# Shaping a minibinder against an aspartyl protease

We begin with a helical minibinder of 64 residues, two of whose helices lie against an aspartyl protease.

Our starting design: SEALLDRLYALIGEADDWWTVLSRFRYEYGKFSPVPDERLERIYEEARRELEERRRAAAARAAQ

Our target: MGHTVVKVKVYNPSDGSKSLDLELLVDTGSTYTWIRNDRLMRLNISPIGRRKFRTIEGRIIEREIGEAVVECMGRRATTIVVFAEKNDSEVLGLHALEGLGLEVDPITRQLKEVEAILAL

Computed backbone of the complex, before any changes:
């Protein structure tokens, strides 16, 4: 199983004085980034709403969502984060990758910078 | 200490209504101040007891 795990620094968008360094599995099949709720509490990130998600078993769950700044490979992006619970996986999702301008190299399994996106 | 604070957040994060629990504890005990470990230990024990009671009550409802 070709896993891509990356170091990410996470901040509260309203207060960058505190950050956490995390290792997250990159999961391009996840729209949003999932981070444990206790980690987001430590950053004083507050929920802005709730979202429903379908698990791989087909069950519908609800989770709080918030906003965080993620930094990876010297790039920053503000992204939606899901307040993950005890049994949820922690992942860096597609929305964050796109905001960072990064993609997974399918050969090396490492993150790489996306070449310029066509603007039309 | 940071370790005890991390344990407190992890404990609160296990509650089904963790956001409500966190909000109430921040209101009662402050949300931004470092506190002596002695006081933080008391907060932790209060949180532990309350979350255990919440779990027990939830289990009783599910068993009906």
């Amino acid at each position: 199983m070709g896993h891509t795990v990356v170091k990410v620094k996470v901040y509260n968008p309203s207060d960058g004085s505190k950050s956490l360094d995390l290792e997250l599995l990159v999961d391009t099949g996840s729209t949003y980034t999932w981070i444990r709720n206790d980690r987001l509490m430590r950053l004083n990130i507050s929920p802005i709403g709730r979202r429903k998600f379908r698990t791989i078993e087909g069950r519908i769950i609800e989770r709080e969502i918030g906003e965080a700044v993620v930094e990876c490979m010297g790039r920053r992006a503000t992204t939606i984060v899901v307040f993950a619970e005890k049994n949820d996986s922690e992942v860096l999702g597609l929305h964050a990758l796109e905001g960072l301008g990064l993609e997974v190299d399918p050969i090396t399994r490492q993150l790489k910078e996306v070449e310029a996106i066509l603007a039309l | 200490s940071e370790a005890l604070l991390d344990r407190l957040y992890a404990l609160i994060g296990e509650a089904d209504d963790w956001w409500t629990v966190l909000s109430r504890f921040r209101y009662e005990y402050g949300k931004f101040s470092p506190v002596p470990d002695e006081r933080l230990e008391r907060i932790y024990e209060e949180a532990r007891r309350e979350l255990e009671e919440r779990r027990r009550a939830a289990a009783a409802r599910a068993a009906q």

On the binder's first helix, Asp6 forms a salt bridge with target Arg42, Tyr9 and Ile12 rest against target Met41, and the Gly13 backbone hydrogen-bonds to target Asn37. The second helix brings Trp18, Trp19, Leu22 and Arg26 to the interface.

Every structure and every shift in binding here comes from computation, not measurement. Mutations are always in the binder, and each variant is made from, and compared with, the best design so far: the incumbent.

## 1. Positions 9 and 22

With p.Tyr9Leu and p.Leu22Trp, predicted affinity decreases. In the incumbent, Tyr9 lies across target Asp38, Met41 and Arg42, and Leu22 meets the same methionine. The variant has no reliable pose, so we cannot tell which change matters.

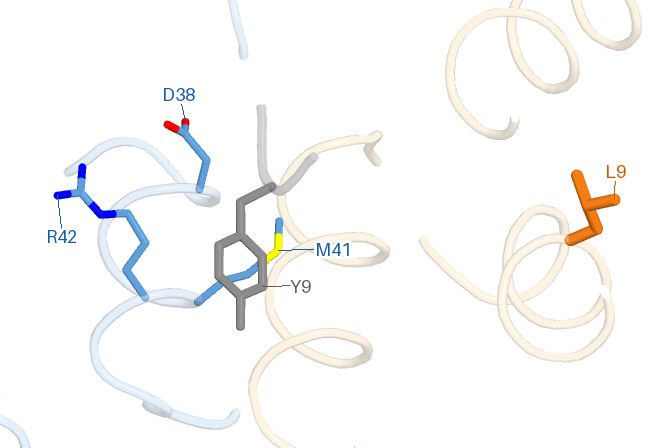
Here p.Tyr9Leu is overlaid on the earlier pose, with the old side chain gray, the new one orange, and target Asp38, Met41 and Arg42 blue. In every panel, a dashed line is a polar contact in that particular model; the text counts only contacts that most of the models share.

## 2. Positions 6 and 32

Combining p.Asp6Gln with p.Phe32Ala lowers predicted affinity and leaves the binder's placement uncertain. Glutamine lacks the charge that pairs Asp6 with target Arg42. Phe32, in a binder loop, makes no lasting target contact, though it might support the fold.

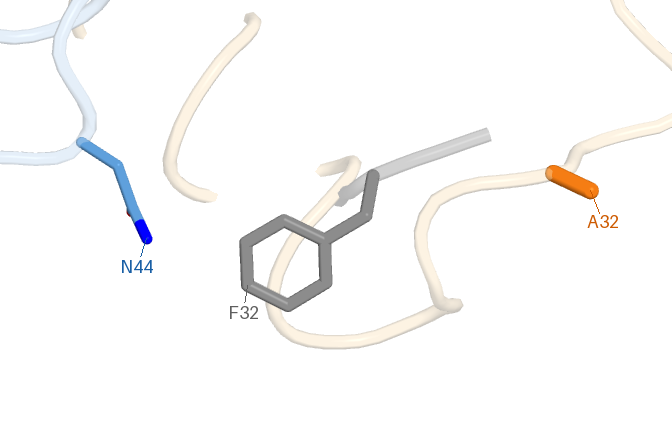
The p.Phe32Ala mutation, superimposed on the earlier pose, with target Asn44.

## 3. Positions 12 and 22

The variant carrying p.Ile12Val and p.Leu22Tyr underperforms in silico. Both original side chains touch target Met41. Shortening one and adding a polar-tipped ring at the other may disturb that packing, but we have no dependable pose to check.

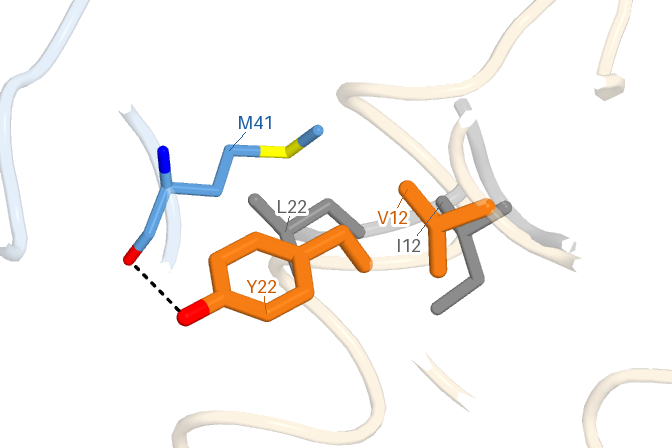
Mutations p.Leu22Tyr and p.Ile12Val with target Met41.

## 4. Positions 9 and 22

Now p.Tyr9Leu comes with p.Leu22Met, and predicted affinity is lower. Both replacements keep the neighbours of target Met41 hydrophobic, yet no clear arrangement emerges. Perhaps shape matters here as well as greasiness.

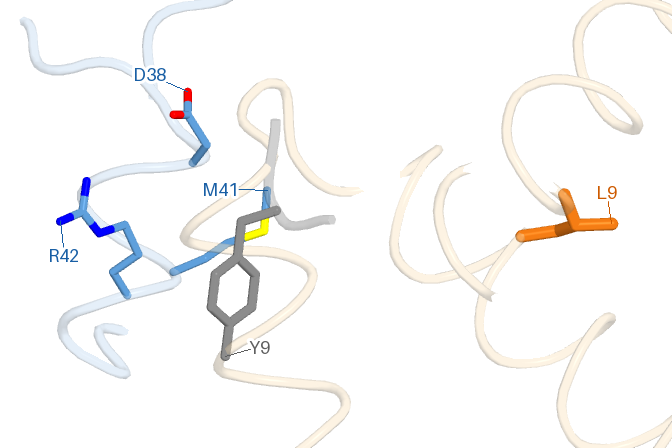
An overlay of p.Tyr9Leu on the earlier pose, with target Asp38, Met41 and Arg42.

## 5. Positions 19 and 26

Predicted affinity decreases with p.Trp19Tyr and p.Arg26Trp. The incumbent's Trp19 covers target Ser46 and Pro47, while its Arg26 hydrogen-bonds to target Asn44 and the Met41 backbone. A rigid tryptophan would probably struggle to reproduce those bonds, although the variant's pose is unresolved.

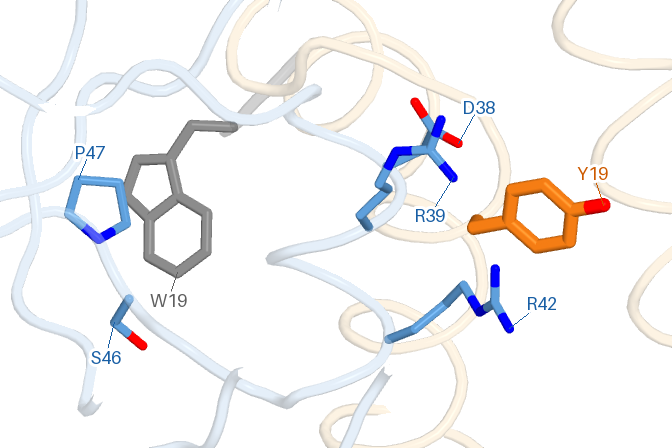
The p.Trp19Tyr mutation on the earlier pose, with target Asp38, Arg39, Arg42, Ser46 and Pro47.

## 6. Positions 18 and 26

Together, p.Trp18Asn and p.Arg26Glu underperform in silico. Binder Trp18 spans target Asn37, Met41, Glu64 and Phe83, more surface than asparagine could cover, and glutamate cannot donate arginine's hydrogen bonds. Either loss might explain why this variant cannot be placed reliably.

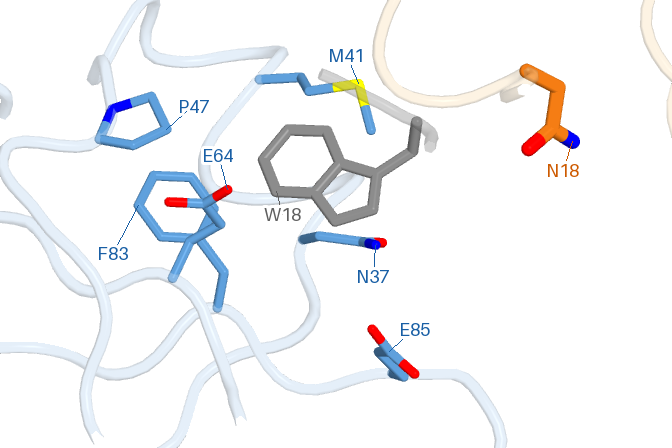
The p.Trp18Asn mutation on the earlier pose, with target Asn37, Met41, Pro47, Glu64, Phe83 and Glu85.

## 7. Positions 19 and 22

With p.Trp19Phe and p.Leu22Trp, predicted affinity increases, and we have a new incumbent. Phe19 keeps target Pro47 and trades Ser46 for Glu64. Trp22 meets target Met41, as leucine did, but offers a broader face. Recall that this tryptophan also appears in variant 1, so context seems to matter; perhaps the smaller ring a helical turn away gives it room.

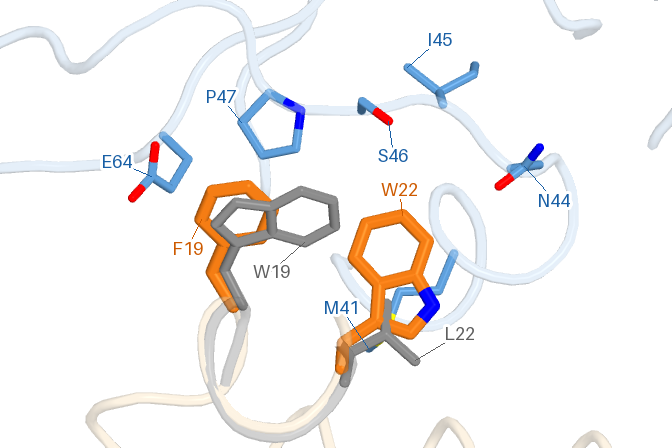
Mutations p.Leu22Trp and p.Trp19Phe with target Met41, Asn44, Ile45, Ser46, Pro47 and Glu64.

## 8. Positions 28 and 34

The variant with p.Glu28Arg and p.Pro34Ala outperforms the incumbent in silico, so both carry forward. Neither site, in the second helix and following loop respectively, steadily touches the target before or after. Elsewhere, binder Glu2 gains a salt bridge to target Arg42, suggesting an indirect effect.

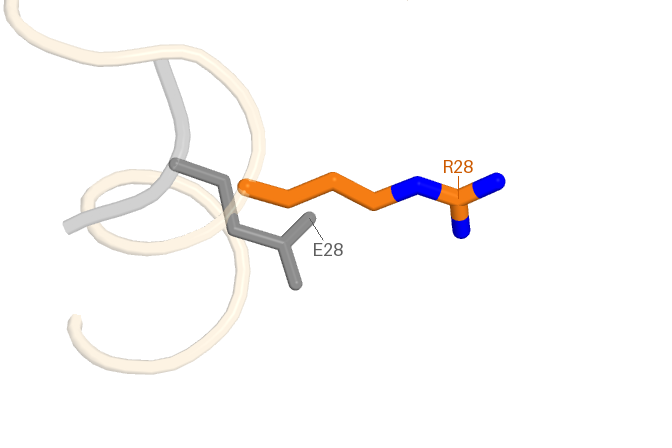
The p.Glu28Arg mutation, with no target residue near enough to draw.

## 9. Positions 2 and 6

Predicted affinity is far lower with p.Glu2Leu and p.Asp6Glu. Leucine gives up the salt bridge to target Arg42, whereas binder Glu6 keeps its own and also packs against that arginine. The missing charge is a plausible cause, though the longer acid may contribute.

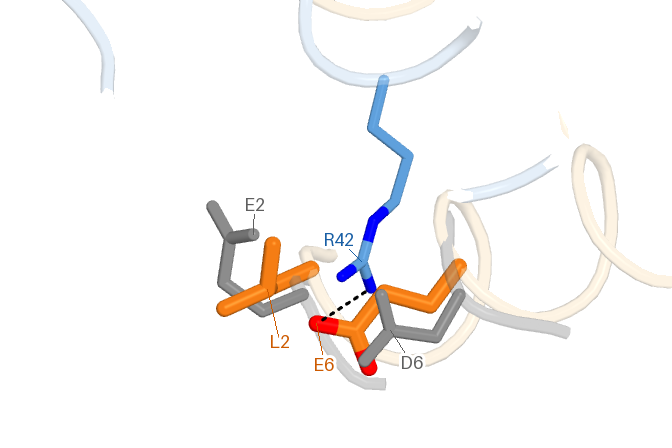
Mutations p.Asp6Glu and p.Glu2Leu with target Arg42.

## 10. Positions 2 and 18

Introducing p.Glu2Ala and p.Trp18Arg sharply decreases predicted affinity, and no trustworthy pose remains. Alanine removes a partner for target Arg42, while arginine puts a charge where a flat ring lay against target Met41 and Phe83. Both could be costly.

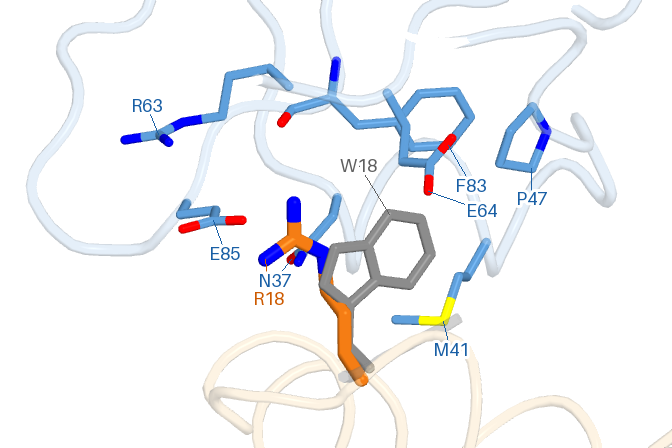
The p.Trp18Arg mutation on the earlier pose, with target Asn37, Met41, Pro47, Arg63, Glu64, Phe83 and Glu85.

## 11. Positions 19 and 22

The pair p.Phe19Arg and p.Trp22Leu underperforms in silico by a wide margin. In the incumbent, Phe19 rests on target Pro47, and Trp22 on target Met41 and Ser46. Removing both rings probably strips much of the second helix's packing, though the new placement is uncertain.

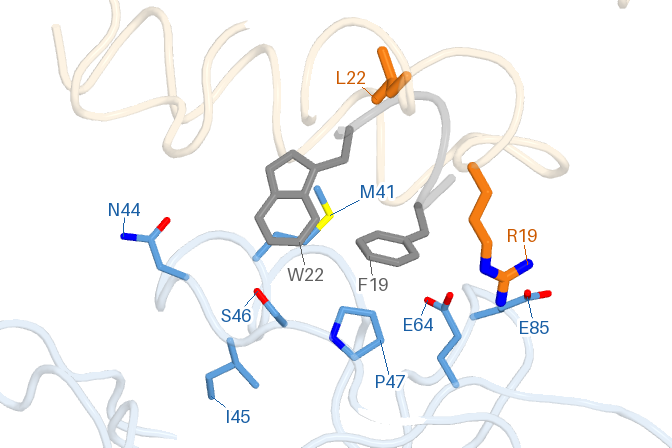
Mutations p.Trp22Leu and p.Phe19Arg with target Met41, Asn44, Ile45, Ser46, Pro47, Glu64 and Glu85.

## 12. Positions 2 and 9

For p.Glu2Pro with p.Tyr9Met, predicted affinity is lower. Methionine preserves tyrosine's contacts with target Asp38, Met41 and Arg42, but proline loses the salt bridge. That again suggests the acid at binder position 2 is useful, without isolating it.

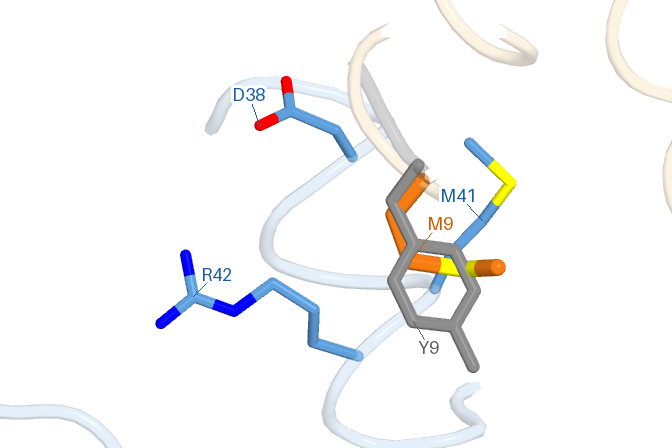
The p.Tyr9Met mutation with target Asp38, Met41 and Arg42.

## 13. Positions 10 and 33

With p.Ala10Tyr and p.Ser33Met, predicted affinity decreases steeply. Binder Ala10 only grazes target Asp38, as binder Ser33 does target Lys18. Bulkier residues might crowd these edges, but such light contacts explain little, and the variant settles into no clear pose.

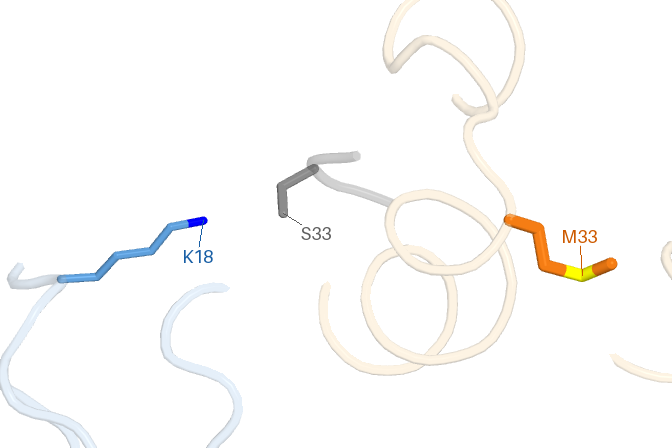
An overlay of p.Ser33Met on the earlier pose, with target Lys18.

## 14. Positions 6 and 13

Pairing p.Asp6Glu with p.Gly13Met gives much lower predicted affinity and no reliable placement. Glutamate retains the charge that faces target Arg42. Glycine, having no side chain, may let the binder's backbone approach target Asn37 for its hydrogen bond, and methionine could block that approach.

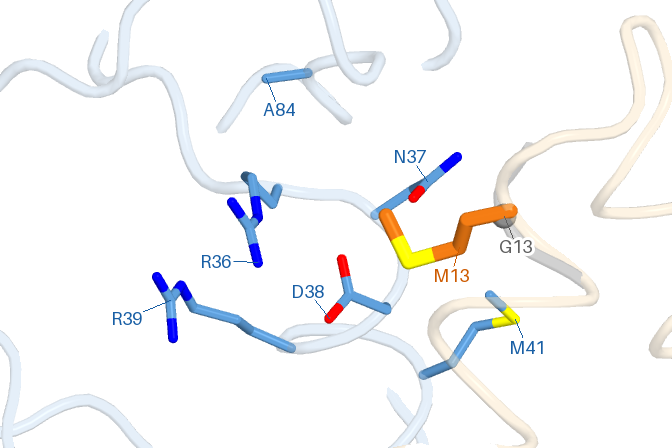
The p.Gly13Met mutation on the earlier pose, with target Arg36, Asn37, Asp38, Arg39, Met41 and Ala84.

## 15. Positions 6 and 14

The variant bearing p.Asp6Glu and p.Glu14Arg underperforms in silico. This time Glu6 merely brushes target Arg42, and its salt bridge is gone. Binder position 14 skims target Lys86 either way, but now brings a like charge. The lost bridge or repulsion could be responsible.

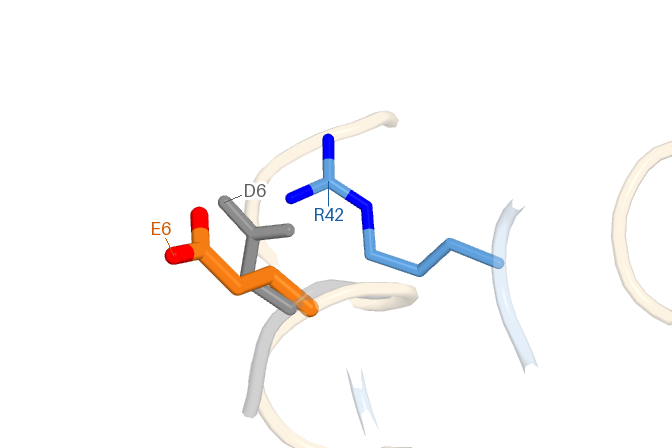
The p.Asp6Glu mutation with target Arg42.

## 16. Positions 31 and 33

Predicted affinity is higher with p.Lys31Pro and p.Ser33Glu, and this variant becomes the incumbent. Position 31 still has no stable target contact, Glu33 lightly touches target Lys18 and Arg42, and binder Trp18 now also reaches target Pro47. A more negative loop may suit those basic residues, and proline may stiffen it; we cannot separate the two.

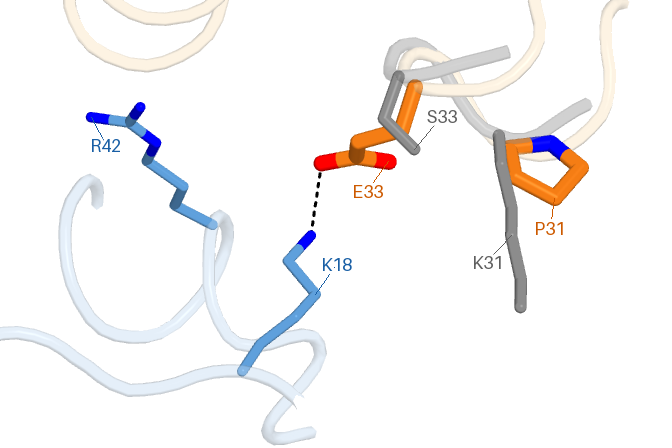
Mutations p.Ser33Glu and p.Lys31Pro with target Lys18 and Arg42.

## 17. Positions 9 and 12

When p.Tyr9Leu accompanies p.Ile12Val, predicted affinity decreases. Leucine still meets target Asp38, Met41 and Arg42, and valine still meets Met41, so the contacts do not explain the result. The smaller side chains may simply fit less snugly.

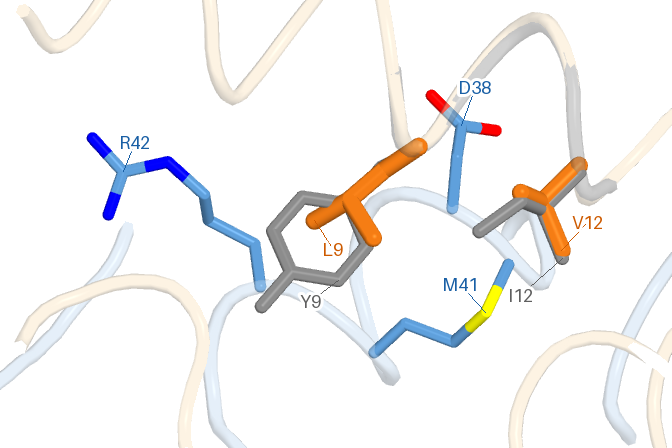
Mutations p.Tyr9Leu and p.Ile12Val with target Asp38, Met41 and Arg42.

## 18. Positions 9 and 35

With p.Tyr9Leu and p.Val35Gln, predicted affinity is about unchanged, and the incumbent stays. Leucine keeps tyrosine's target partners, while loop position 35 has no persistent contact either way. In this background, position 9 apparently manages without a ring.

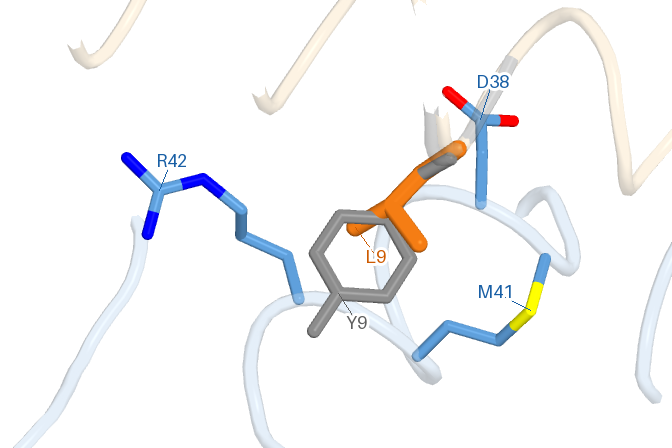
The p.Tyr9Leu mutation with target Asp38, Met41 and Arg42.

## 19. Positions 9 and 47

The combination of p.Tyr9Leu and p.Ala47Leu roughly matches the incumbent in silico and is not retained. Leu9 again preserves its contacts, and position 47, on the binder's third helix, stays off the interface. That casts suspicion on the valine in variant 17, alone or together with Leu9.

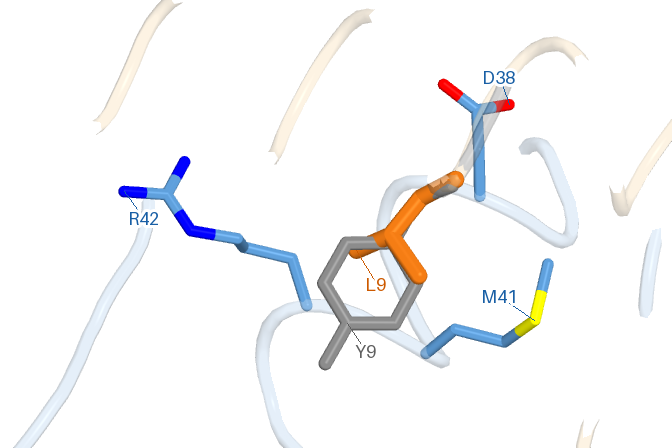
Target Asp38, Met41 and Arg42 alongside p.Tyr9Leu.

## What this target wants

Our best design is variant 16, with far higher predicted affinity than the start. It carries p.Trp19Phe, p.Leu22Trp, p.Glu28Arg, p.Lys31Pro, p.Ser33Glu and p.Pro34Ala, and its interface is modelled with confidence.

Its sequence: SEALLDRLYALIGEADDWFTVWSRFRYRYGPFEAVPDERLERIYEEARRELEERRRAAAARAAQ

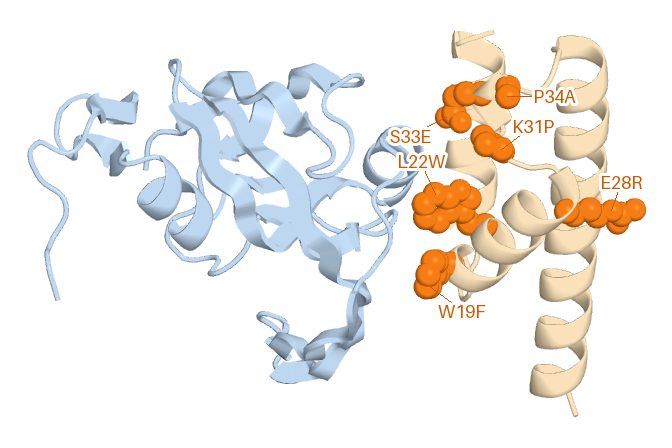
The whole final complex, with the target pale blue, the binder pale orange, and side chains that differ from the start as orange spheres.

So what do the predictions favor? First, a hydrophobic cradle around target Met41, built from binder Tyr9, Ile12, Trp18 and Trp22, with Phe19 beside it on target Pro47. The second helix appears to want aromatic rings, with Trp18 reaching across to target Phe83 and Glu64, and Trp22 to target Asn44 and Ser46. Binder position 9 is more forgiving, accepting leucine in the final background.

Second, they favor acids around target Arg42: binder Glu2 and Asp6 form salt bridges, with Glu33 nearby in the loop. Third, they favor keeping binder Gly13, whose backbone bonds to target Asn37.

Because the mutations come in pairs, advice about any single position is an inference. With that caution, the predictions argue against removing the acid at binder position 2, replacing Asp6 even with glutamate, trimming Ile12, adding bulk at positions 10 and 13, or exchanging the rings at 18 and 19 for charged or small polar side chains.